# Mutating a minibinder against a Neisseria YiiD C-terminal domain

The target is a YiiD C-terminal domain-containing protein from Neisseria sp., and the binder is a 94-residue miniprotein. All structures and effects on binding described here come from computation, not experiment.

Target sequence: MTPQELQHFLHTHIPATAALQLEVTACNGGSVGMNMPHAPNRNHKNTVFGGSISLAATTCGWAAAHLLCPEAQGNIVIQESRFRYLQPALNGLQLTAETPSEEETAAFRTMLAETGKGKISLKVNVFSDGLPVAVMQGRYVALAAKD

Starting binder: SNSITYIIDLSSLEEPEIRVAYLRYKLVRAGFDMTKIGMQFDEDKKTLSMKMGAASLKDLYELRDFLAARAEGNELVKLVLAATKAEIEHKKSQ

Predicted starting complex, target first:
Amino acid sequence: MTPQELQHFLHTHIPATAALQLEVTACNGGSVGMNMPHAPNRNHKNTVFGGSISLAATTCGWAAAHLLCPEAQGNIVIQESRFRYLQPALNGLQLTAETPSEEETAAFRTMLAETGKGKISLKVNVFSDGLPVAVMQGRYVALAAKD
Amino acid sequence: SNSITYIIDLSSLEEPEIRVAYLRYKLVRAGFDMTKIGMQFDEDKKTLSMKMGAASLKDLYELRDFLAARAEGNELVKLVLAATKAEIEHKKSQ
Repeated sequence: MTPQELQHFLHTHIPATAALQLEVTACNGGSVGMNMPHAPNRNHKNTVFGGSISLAATTCGWAAAHLLCPEAQGNIVIQESRFRYLQPALNGLQLTAETPSEEETAAFRTMLAETGKGKISLKVNVFSDGLPVAVMQGRYVALAAKD
Repeated sequence: SNSITYIIDLSSLEEPEIRVAYLRYKLVRAGFDMTKIGMQFDEDKKTLSMKMGAASLKDLYELRDFLAARAEGNELVKLVLAATKAEIEHKKSQ
């Protein structure tokens, strides 16, 4: 799956990502890189609105989970998220989900296959101009929706 | 089979964890598969561990070339580049 294909999928099925102009800049083997521009996401202080940061980070973790477990066919939801806002974002965002271990990925996929519900925790780092602006810890659940 | 692990001392850098996180982002953006390149920062020791699963010299060469192009003015990249070059020479000697 190319970055452009993943971006189109996200914009089509999650229209808020299109409205906020979320971009997929890389996707390879569960590694996801994303950008989000400042202008449509600015707040009253002309920094990036915290809600846009949380949308972008949540979507980045979702995309990573999707790439790690394609057999879930996008039947993935976030169960819990914890955000730490470190400093204001004065320009656009750059995001990536940290890649889990092979053991964590295998457990995620095996749990889905054996029980119909797989769980994984992912960390997303958010930057603006190379400065850290937020960190999110997200728990994602993949569901076997077959039959 | 044989994983490669090498460690870089980052105790001389300010905010090494943040710098490592940003380098990880840069690698992801460049198309590296981070399921095959482990980057683990130890806050207590101020060290970065690089782990390459059944990685060939090809993967090390690709990482080296990426780092070399970005080392000017970036102390973290210089340190990781030096360690990656040393690991390449170690593997070639086996």

The binder's first helix lies across the target's strands. Binder Ile18, Ala21 and Tyr22 touch target Pro132, Asn125 and Phe127, respectively, while binder Arg24, Tyr25 and Val28 continue the contact surface. The following loop meets target Asn28, Ser31 and Thr99.

Each variant carries a binder mutation made on the template, meaning the best design so far.

## R24Q

Problem: Is the R24Q variant predicted to bind more strongly than the template, or more weakly?

Solution: Neither; it binds about equally. Arg24, in the binder's first helix, forms a salt bridge with target Glu98, which neutral glutamine cannot do. The variant's placement is uncertain, so contacts cannot explain the tie.

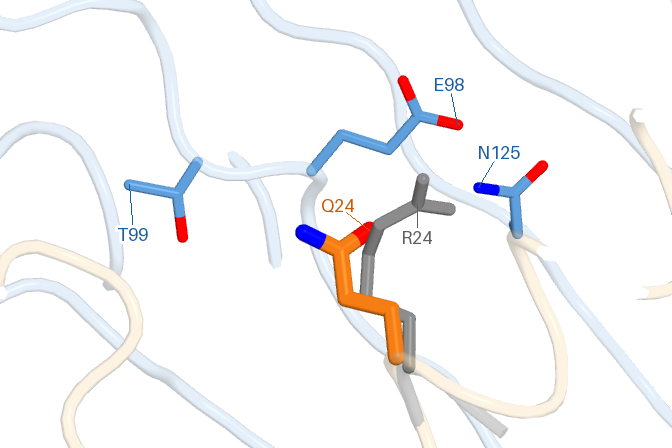
R24Q near target Glu98, Thr99 and Asn125, with the old side chain gray, the new one orange and target residues blue. Dashes in these pictures mark polar contacts in a single prediction; the text follows the consensus of the predictions, so the two can differ.

## Y22L

Problem: Does Y22L change the binder's predicted hold on the target?

Solution: Yes, it loses hold. The binder's helical Tyr22 rests against target Phe127 and Gly130. Leucine yields no reliable pose, perhaps because it lacks tyrosine's reach and polar tip.

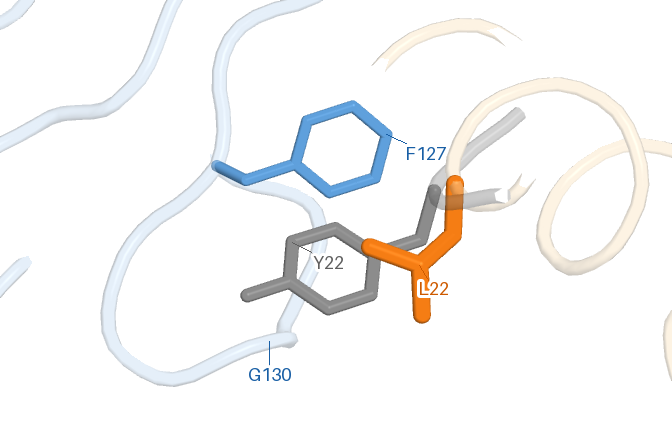
Y22L beside target Phe127 and Gly130.

## Y25W

Problem: Would predicted binding suffer with Y25W?

Solution: Yes, it would. The binder's helical Tyr25 hydrogen-bonds to target Asn35 and lies against the strand residues Gln94, Leu95 and Thr96. Tryptophan may be too bulky here, though the variant cannot be placed with confidence.

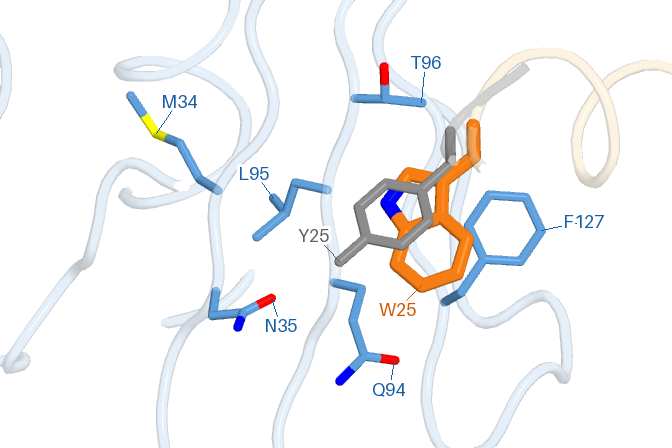
Y25W among target Met34, Asn35, Gln94, Leu95, Thr96 and Phe127.

## Y25F

Problem: What happens to predicted affinity when Y25F is introduced?

Solution: Affinity falls. Phenylalanine keeps the ring but lacks the hydroxyl that can bond to target Asn35. A rigid ring without that polar anchor may fit poorly, but no dependable pose confirms this.

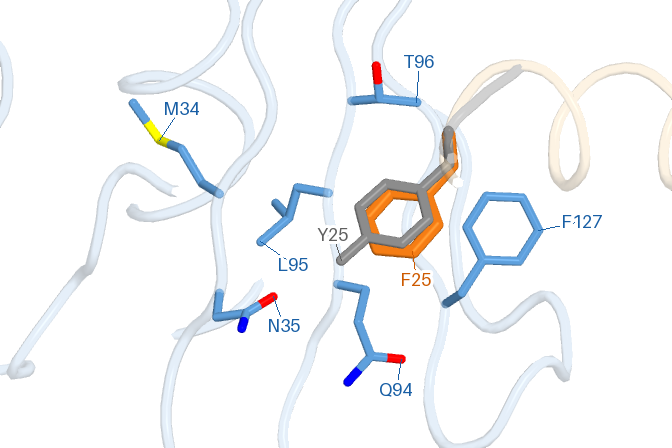
Y25F among target Met34, Asn35, Gln94, Leu95, Thr96 and Phe127.

## D33T

Problem: Would D33T help or hurt the modelled interaction?

Solution: Hurt. Binder Asp33 sits in the loop after the first helix, against target Asn28. Branched, uncharged threonine might alter the loop's shape, and its own contacts are unresolved.

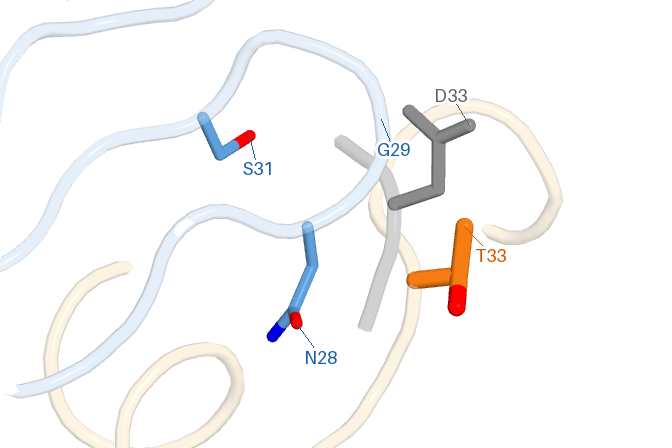
D33T near target Asn28, Gly29 and Ser31.

## M34E

Problem: Is the M34E variant a stronger or weaker predicted binder than the template?

Solution: A weaker one. Met34, in the same binder loop, touches target Ser31 and hydrogen-bonds to it through the backbone. Glutamate gives no settled pose, possibly because it brings negative charge near target Glu98.

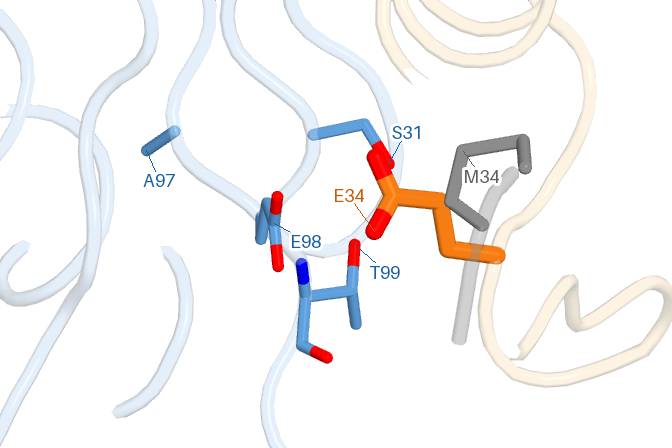
M34E, laid onto the earlier design's pose, with target Ser31, Ala97, Glu98 and Thr99.

## A54K

Problem: With A54K, is the binder expected to grip the target any differently?

Solution: Yes, it holds on better. Ala54, in a binder loop, has no lasting target contact. The long, positive lysine reaches Glu102 on a target helix, and this salt bridge probably explains the gain. A54K joins the template.

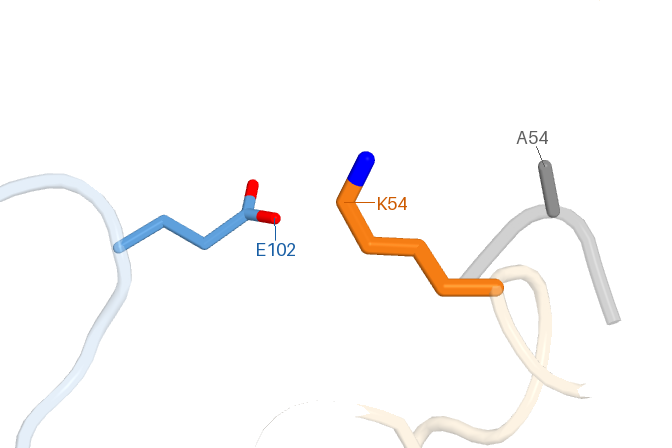
A54K with target Glu102.

## F32H

Problem: If F32H is made, does predicted binding suffer?

Solution: Yes, severely. Binder Phe32, in the loop after the first helix, only grazes target Asn28, and histidine leaves the pose uncertain. So slight a contact does not explain the loss; the hydrophobic ring may instead support the loop.

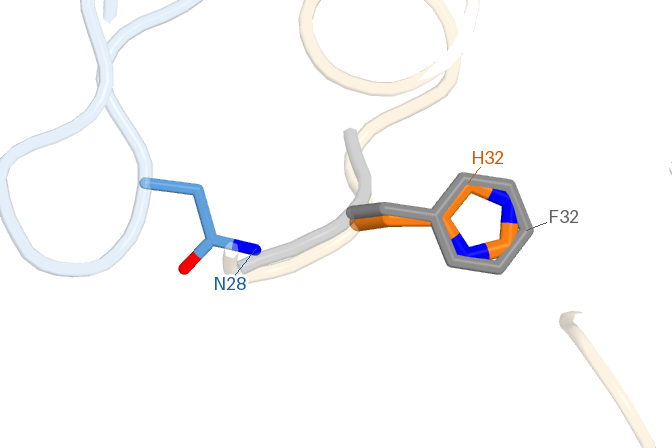
F32H near target Asn28.

## M50V

Problem: How does computed affinity respond to M50V?

Solution: It holds steady. Neither methionine nor valine keeps contact with the target from the binder's third strand. Elsewhere, binder Arg29 stops touching target Thr25, at no evident cost. The template keeps Met50.

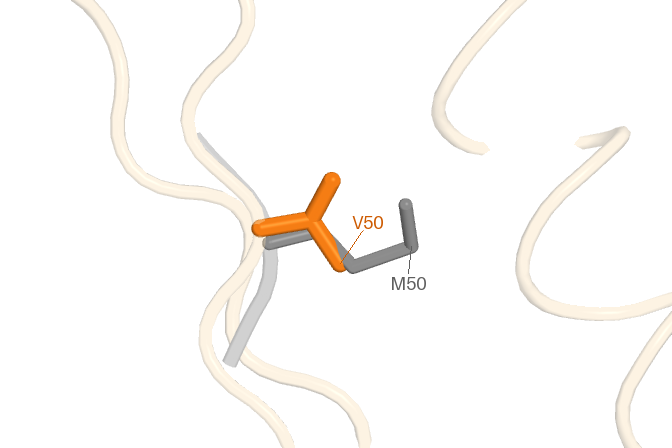
M50V, with no target residue close enough to draw.

## R24Q with Lys54 present

Problem: Would R24Q help or hurt the current template's predicted interaction?

Solution: Help. The salt bridge to target Glu98 gives way to a glancing contact from Gln24, while binder Lys51 gains a salt bridge with target Glu103. The benefit may therefore be indirect, and the earlier tie suggests that it depends on context. R24Q is carried forward alongside A54K.

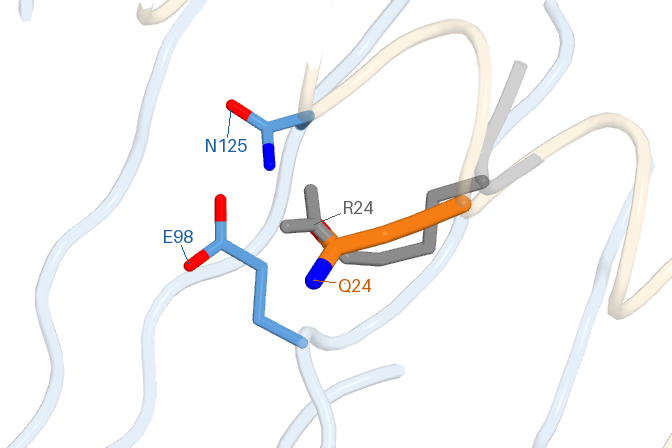
R24Q near target Glu98 and Asn125.

## R29Q

Problem: Which better describes the R29Q variant: a stronger predicted binder than the template, or a weaker one?

Solution: A much stronger one. Arg29, in the binder's first helix, merely rests on target Thr25, whereas the shorter glutamine hydrogen-bonds to it. Binder Ala21 also gains contact with target Phe127, and binder Tyr25 regains its bond to target Asn35, suggesting a better-seated helix. R29Q enters the template.

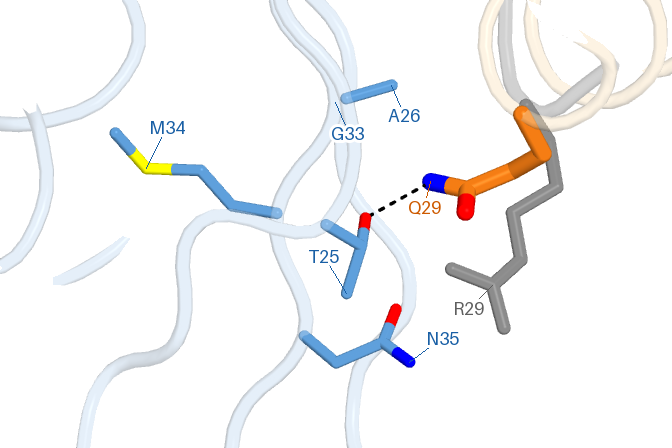
R29Q with target Thr25, Ala26, Gly33, Met34 and Asn35.

## Y22F

Problem: If we swap in Y22F, does the modelled hold change?

Solution: Yes, it weakens greatly. Phenylalanine still meets target Phe127 and Gly130, but binder Ala21, Gln40 and Lys54 lose their contacts with target Phe127, Ser101 and Glu102, respectively. The hydroxyl, also missing from leucine, may help position the binder, although the local contacts do not show how.

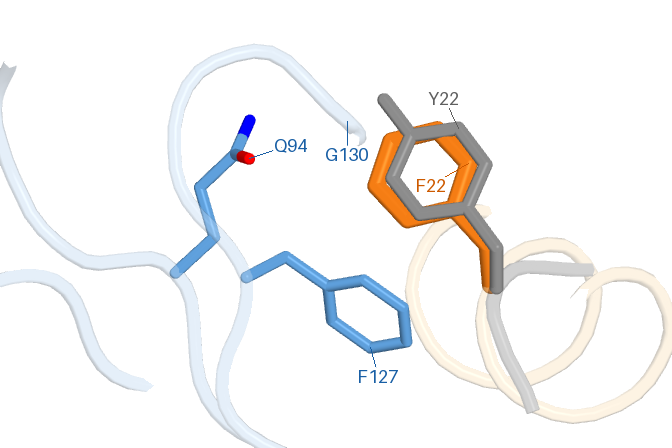
Y22F beside target Gln94, Phe127 and Gly130.

## S12K

Problem: Is binding expected to suffer with S12K?

Solution: No, it stays about level. Neither serine nor lysine in this binder loop engages the target consistently, so the added charge apparently finds no partner. Ser12 stays.

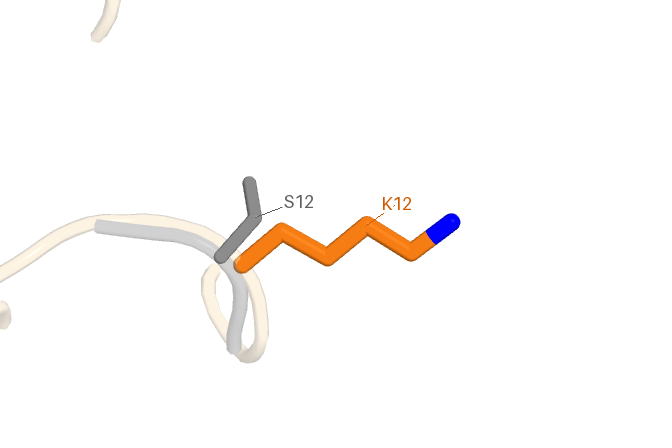
S12K, with no target residue near enough to draw.

## V28D

Problem: What does V28D do to predicted affinity?

Solution: Affinity falls sharply. The binder's helical Val28 nestles against target Ser31 and Val32. Aspartate produces no trustworthy pose, plausibly because burying a charge against this uncharged strand is costly.

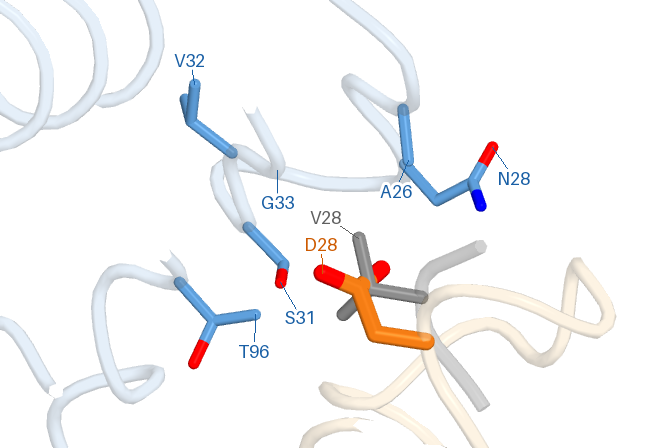
V28D among target Ala26, Asn28, Ser31, Val32, Gly33 and Thr96.

## K26R

Problem: Would K26R help or hurt the computed interaction?

Solution: Neither, really. Although it belongs to the binder's first helix, this position makes no stable target contact with either positive side chain. Lys26 is retained.

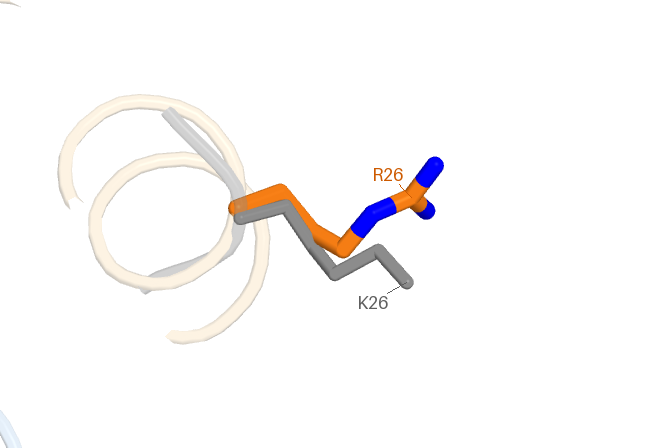
K26R, with no target residue within drawing range.

## Y25M

Problem: Is the Y25M variant modelled as stronger or weaker than the template?

Solution: Neither; it is roughly equivalent. Methionine gives up the bond to target Asn35 and the contact with Leu95, keeps Gln94 and Thr96, and reaches Phe127. Binder Val28 also gains contact with target Thr96. Flexible packing may offset the lost bond in a way that tryptophan and phenylalanine, tested on an earlier template, cannot. The template keeps Tyr25.

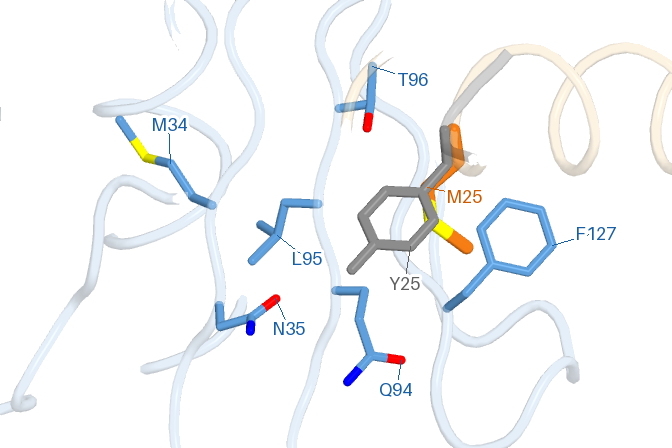
Y25M among target Met34, Asn35, Gln94, Leu95, Thr96 and Phe127.

## The resulting design

The best design combines A54K, R24Q and R29Q. It is predicted to bind far better than the starting binder, with a confidently modelled interface.

Final binder: SNSITYIIDLSSLEEPEIRVAYLQYKLVQAGFDMTKIGMQFDEDKKTLSMKMGKASLKDLYELRDFLAARAEGNELVKLVLAATKAEIEHKKSQ

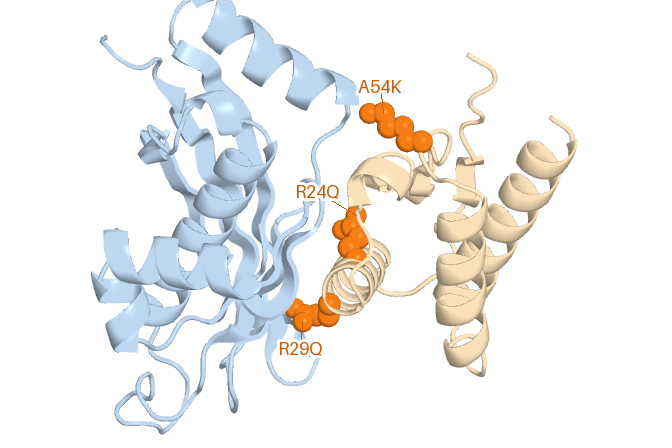
The whole final complex, with the target pale blue, the binder pale orange and side chains that differ from the start as orange spheres.

## What this target wants from a binder

The predictions favor a helix laid across the target's strands. On the binder, they favor tyrosine at 22 against target Phe127 and Gly130, and a small hydrophobic residue such as valine at 28 against target Ser31 and Val32. Binder position 25 suits tyrosine, with methionine a comparable alternative in the final design.

Around this core, they favor binder Gln29 bonding to target Thr25, binder Lys54 pairing with target Glu102 and, once Lys54 is present, glutamine at binder position 24. The binder loop fares best with Phe32, Asp33 and Met34 intact. Binder Glu17 and Glu43 also pair with target Lys123, though their importance is untested.

The predictions argue against negative charge at binder positions 28 and 34, leucine or phenylalanine at 22, tryptophan or phenylalanine at 25, histidine at 32 and threonine at 33.